# Mutating a minibinder against ribosome-binding factor A

The starting design is a 92-residue minibinder that lays its first strand along a strand of its target, ribosome-binding factor A from Roseomonas mucosa.

Target: MGAINVDIKDLERIVVDTVRGHLAFDGLKSVVVESEEDIDGDAILRVSIVLDEKNEKLDPRKMLALVRHIRASLTEVNESRFPLVSYFDQRDYSALHREAA

Starting binder: SIMKAINLLYDKLRELFDIASQIKREEDIKIIFLIPYDDDDDSVILIVEIDLKTGTFDLYKYPGDDSEYEEIEKGVPIEKAYEAVMKVLEEL

Structure prediction before any mutation:
Amino acid sequence: MGAINVDIKDLERIVVDTVRGHLAFDGLKSVVVESEEDIDGDAILRVSIVLDEKNEKLDPRKMLALVRHIRASLTEVNESRFPLVSYFDQRDYSALHREAA
Amino acid sequence: SIMKAINLLYDKLRELFDIASQIKREEDIKIIFLIPYDDDDDSVILIVEIDLKTGTFDLYKYPGDDSEYEEIEKGVPIEKAYEAVMKVLEEL
Repeated sequence: MGAINVDIKDLERIVVDTVRGHLAFDGLKSVVVESEEDIDGDAILRVSIVLDEKNEKLDPRKMLALVRHIRASLTEVNESRFPLVSYFDQRDYSALHREAA
Repeated sequence: SIMKAINLLYDKLRELFDIASQIKREEDIKIIFLIPYDDDDDSVILIVEIDLKTGTFDLYKYPGDDSEYEEIEKGVPIEKAYEAVMKVLEEL
């Protein structure tokens, strides 16, 4: 059913490169990309951007601009699934994913 | 449920806007949606901050010049968040 799931690690690399290429900050810890379906059953990508301890200083305008760059990068490799981008700091990401398991 | 309402809100907003989210866990989990009014770098950004424990949201307007956020709504049931966002956008 899912049309594209073989290249998740490639998609993660593309997003990492996009983040590093478009924002001048060194706080990126990791990117996790997962296949999901939205409420309508359409295939989507959940993109989790895990940042170092800078969550209170993160500029909302830069976060939104980065979403646009990520969509552009994915379009260039013919990825049609919509990226749902979420930001976490590392401490919160680890805690939320440990408890969800 | 609260999560179902949040997911519905997200799906409705992403059809209109290139939104982003931020998820924080302090005392309780907060889900924060960042909603651009316009593609312009100095446009207003709306911020919906959702308290997962209570199923309510606060709505802020971020002017983009590092000044204080303007509070528009506080502690409103999440089911009303889409209407609240769209009402503010009509006024801009």

Binder S21 and I23 pair with target V85 and Y87 through backbone hydrogen bonds. The binder's first helix rests against target D38, I39, F82 and L84, while its other strands cover the target helix around P60 and L64. The loop after the first strand reaches target D92 and E99.

All structures and effects described here are a model's predictions, plausible but untested by experiment.

## Y to F at position 10

Binder Y10, in the first helix, leans on target L84. In silico, this mutant's affinity improves over the starting design's, making it the current lead.

F10 keeps the L84 contact, and binder D18 gains a salt bridge to target R68. The greasy patch may prefer a ring without a polar hydroxyl.

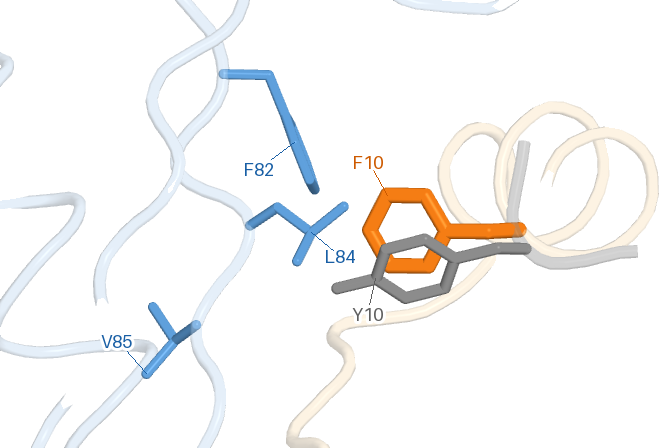
Y to F at position 10 near target F82, L84 and V85, with the old side chain gray, the new one orange and target residues blue. The close-ups each come from a single predicted structure, whose polar contacts are dashed; some don't hold up in repeat predictions, and the text doesn't count them.

## I to E at position 19

Binder I19, on the first strand, grazes target L64, V67 and V85. Glutamate probably impairs binding severely.

The model finds no reliable placement for this mutant. Burying a charge among nonpolar side chains is the likely cost.

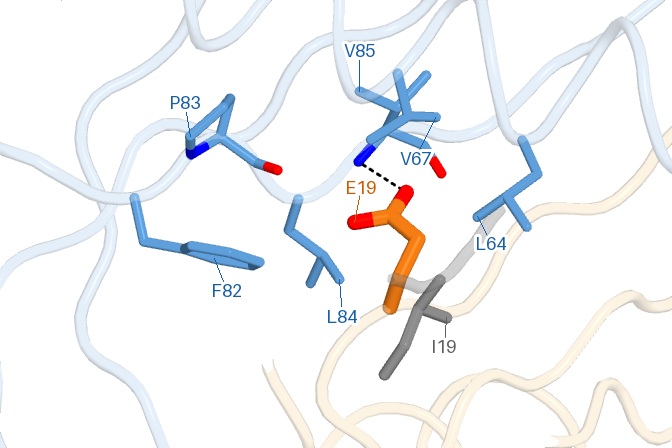
I to E at position 19, with target L64, V67 and V85.

## R to V at position 25

Binder R25, in the loop, lies against target D92, A95 and L96 and forms a salt bridge with E99. With valine, the complex is predicted to form less readily than the current lead's.

V25 still touches D92 and L96 but misses A95 and E99, suggesting that reach and charge matter.

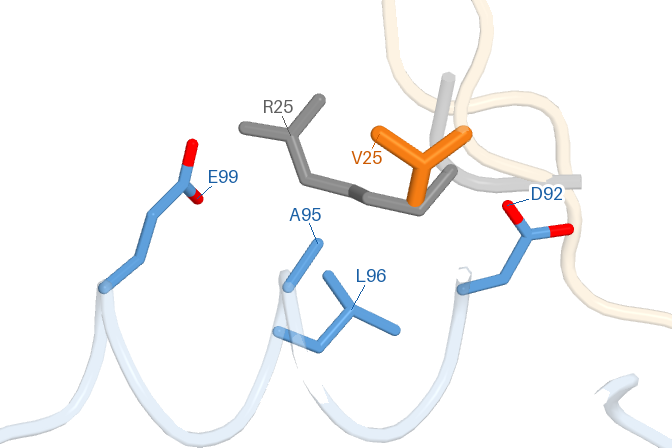
R to V at position 25, with target D92, A95, L96 and E99.

## D to E at position 18 and S to G at position 21

On the first strand, binder D18 forms salt bridges with target R68 and R71, while S21 pairs with target V85 and Y87 and touches S86. Computed affinity falls far below the current lead's.

No dependable pose emerges. Flexible glycine could loosen the strand, but the two effects cannot be separated.

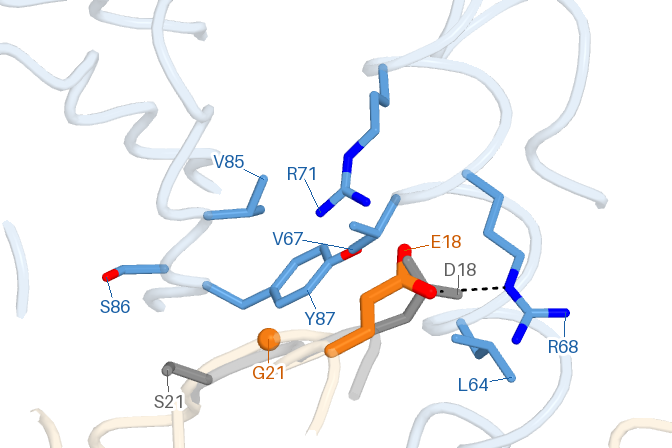
D to E at position 18 and S to G at position 21, with target R68, R71, V85 and Y87.

## I to E at position 19 and Q to L at position 22

Binder I19 skims target L64, V67 and V85, and Q22, further along the strand, brushes target M63 and Y87. Together, these mutations probably weaken binding greatly.

The placement is again uncertain. E19 did as much alone, so this says little about leucine.

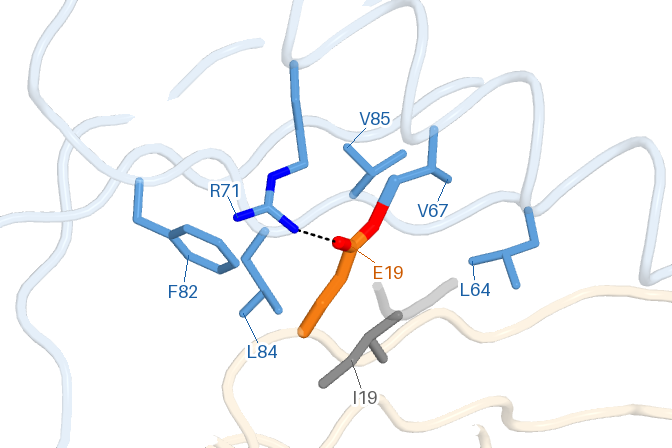
I to E at position 19 in the double mutant, with target L64, V67 and V85.

## R to A at position 25

Binder R25 stretches past target A95 and L96 to E99. With alanine, the complex is expected to form far less readily.

Only the contacts with target D92 survive at this position, and the binder shifts. Alanine gives up the L96 contact that valine kept, which may explain its larger penalty.

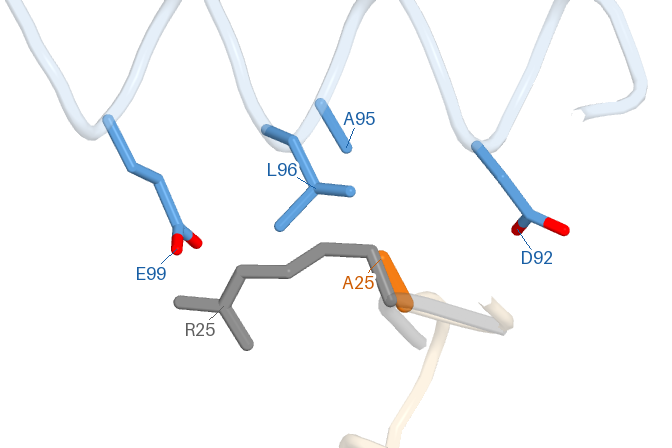
R to A at position 25, with target D92, A95, L96 and E99.

## Y to P at position 37

Binder Y37, in a loop, touches target R71 and hydrogen-bonds through its backbone to R68. Modelled affinity declines sharply relative to the current lead.

Proline makes no lasting contact, and binder P36 and D41 lose backbone bonds to target R68 and R61. A second consecutive proline may distort the loop.

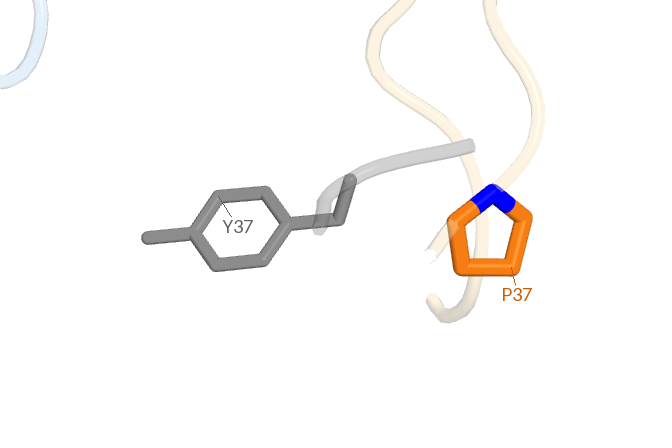
Y to P at position 37, with the old binder overlaid on the new pose and no target residue near enough to draw.

## F to M at position 10 and P to V at position 36

Binder F10 rests on target L84, and the backbone of P36, on the second strand, bonds to target R68. This pair probably impairs binding substantially.

M10 keeps L84, while V36 trades its hydrogen bond for contact with target L64. Binder Y37 and D39 also lose contacts. Either the missing ring or a rearranged loop could be responsible.

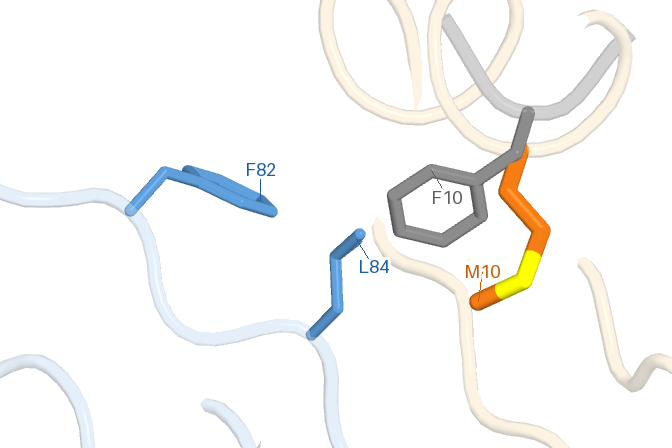
F to M at position 10, with target F82 and L84.

## E to D at position 26

The backbone of binder loop residue E26 bonds to target D92. With aspartate, the complex is predicted to form about as readily, and the current lead stays.

D26 loses that bond and sits near D92's like charge, apparently at little cost. The contacts do not explain this tolerance.

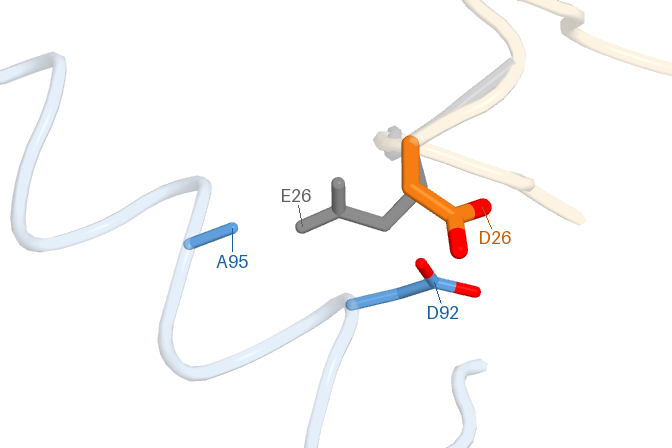
E to D at position 26, with target D92 and A95.

## R to K at position 14 and L to W at position 34

Binder R14, in the first helix, forms a salt bridge with target D38 and touches F82. Binder L34, on the second strand, just reaches target L64. In silico, affinity drops far below the current lead's.

K14 retains both contacts and W34 presses on L64, but the pose moves and binder A20 leaves target M63 and L64. Tryptophan's bulk is a plausible cause, though lysine cannot be cleared.

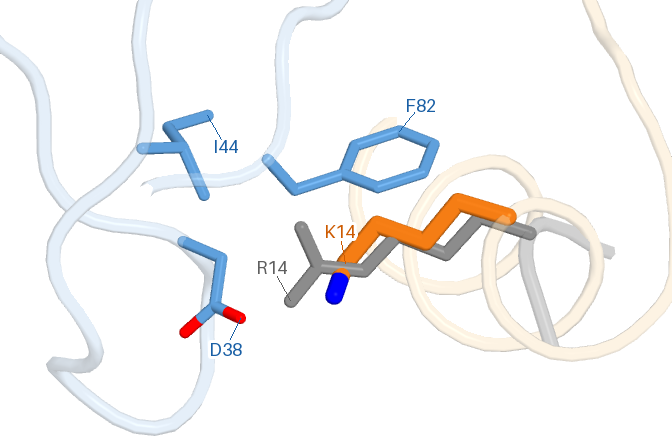
R to K at position 14, with target D38, I44 and F82.

## R to L at position 14 and I to R at position 23

Binder R14 engages target D38 and F82, while I23 pairs with target Y87 and rests against F88. After both mutations, the modelled complex forms much less readily.

L14 loses the salt bridge. R23 keeps the strand pairing and reaches target L96, which binder R25 no longer touches. Both the lost charge pair and competition between the arginines may contribute.

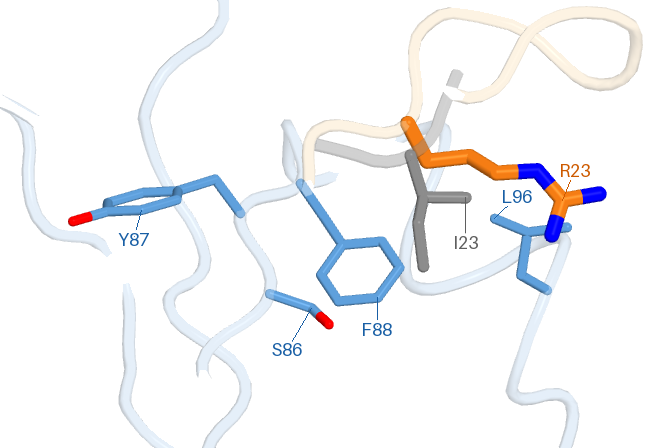
I to R at position 23, with target Y87, F88 and L96.

## S to V at position 21 and I to R at position 35

Binder S21 pairs with target V85 and Y87 and touches S86, while I35, on the second strand, contacts target L64. Computed affinity improves, and this mutant, which also carries F10, becomes the current lead.

Both positions keep their contacts, and R35 even sits near the like charges of target R61 and R68, so the contacts offer no clear explanation. Valine's preference for strands may steady the pairing, but neither mutation can be credited alone.

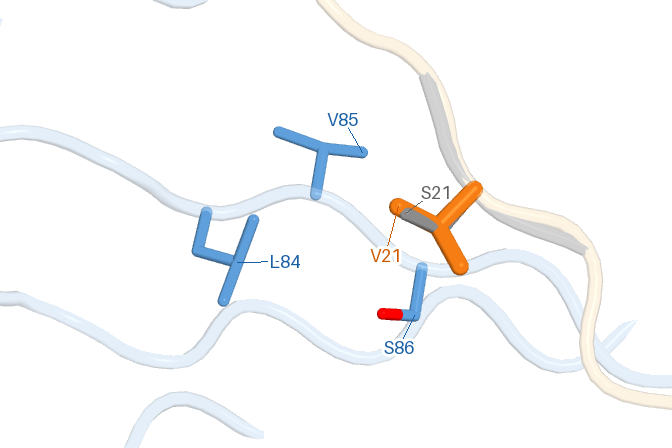
S to V at position 21, with target L84, V85 and S86.

## I to E at position 19, revisited

In the current lead, binder I19 still lightly touches target L64, V67 and V85. Glutamate probably impairs binding severely here too.

The binder shifts, and E19 forms a salt bridge with target R68 while binder D18 loses its own. The charge seems to seek a partner outside the nonpolar patch, at the expense of the overall fit.

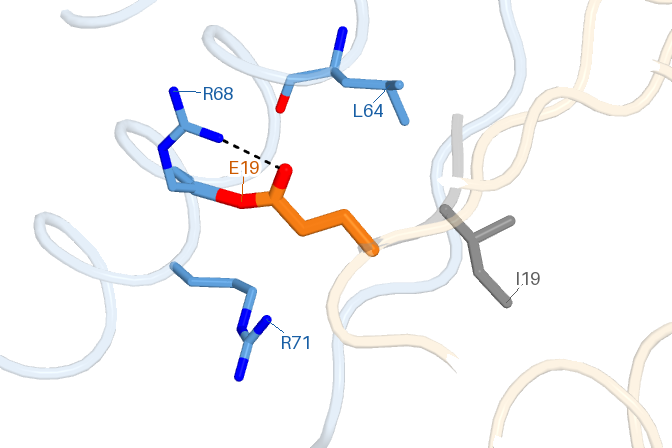
I to E at position 19, with target L64, R68 and R71.

## R to L at position 14

Binder R14 offers its charge to target D38 and lies against F82. With leucine as the only change, the complex is predicted to form less readily.

L14 keeps the F82 contact, which points to the missing salt bridge as the cost.

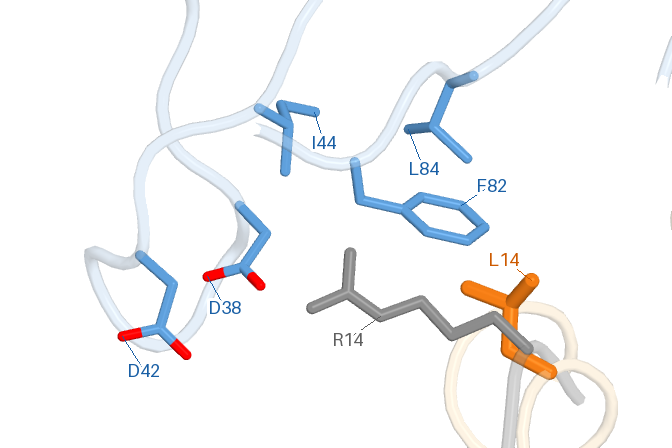
R to L at position 14, with target D38, F82 and L84.

## Q to L at position 22

Binder Q22 makes only glancing contact with target M63 and Y87. In silico, this mutant's affinity is on par with the current lead's, and the mutation is not kept.

L22 settles against Y87, but extra nonpolar contact here appears to add little.

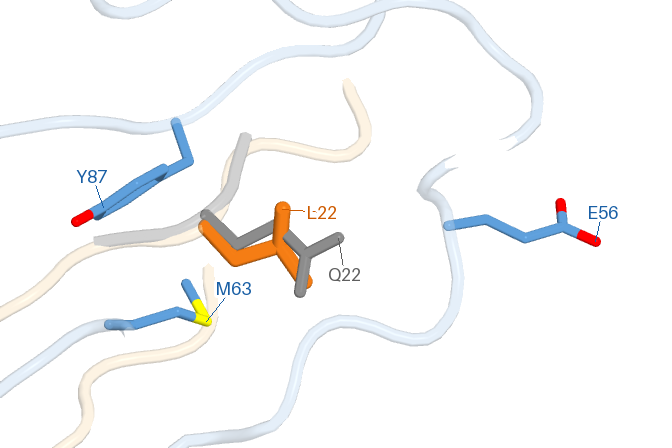
Q to L at position 22, with target E56, M63 and Y87.

## I to E at position 19 and R to V at position 25

Binder I19 borders target L64, V67 and V85, while R25 runs along the target helix from D92 to E99. The combination probably weakens binding greatly.

The model cannot place it with confidence. Each mutation was unfavorable alone, and a buried charge and a lost salt bridge may both be at work.

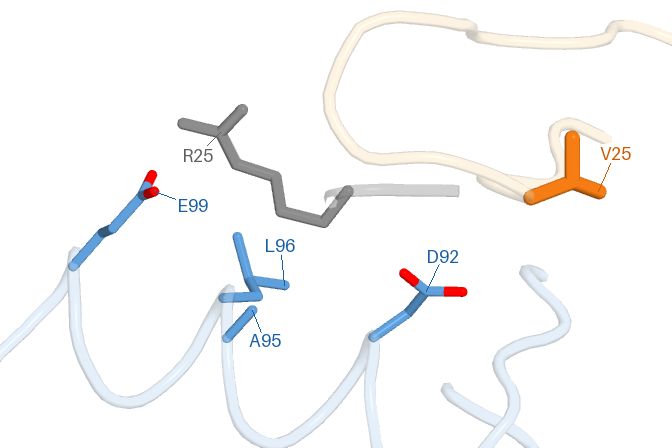
R to V at position 25, overlaid on the current lead's pose, with target D92, A95, L96 and E99.

## The final design and what the target wants

The best design carries Y to F at position 10, S to V at position 21 and I to R at position 35. It is predicted to bind far better than the start, with a confidently modelled interface.

Final binder: SIMKAINLLFDKLRELFDIAVQIKREEDIKIIFLRPYDDDDDSVILIVEIDLKTGTFDLYKYPGDDSEYEEIEKGVPIEKAYEAVMKVLEEL

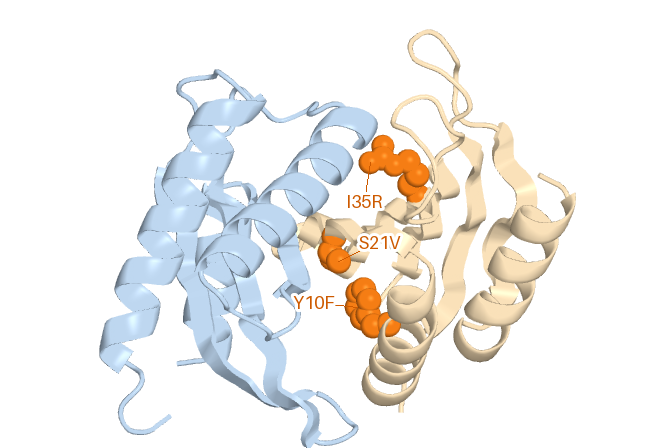
The final complex, with the target pale blue, the binder pale orange and the side chains changed from the start as orange spheres.

The predictions favor a binder strand paired with target V85 and Y87 through positions 21 and 23, where the best design has strand-friendly valine and isoleucine. Beside it, they favor nonpolar residues at binder position 19 and at position 10, where phenylalanine meets target L84. Arginines at binder positions 14 and 25 supply both packing and salt bridges, to target D38 and E99. The binder loop from Y37 to S43 presents its backbone to target R68 and R61, and R35 is favored at least in company with V21.

Binder positions 22 and 26 tolerate the substitutions tried. The predictions argue against a negative charge at 19, shorter nonpolar residues at 14 or 25, and proline at 37. Glycine at 21, arginine at 23, tryptophan at 34 and valine at 36 also merit caution, although each was tested only alongside another mutation.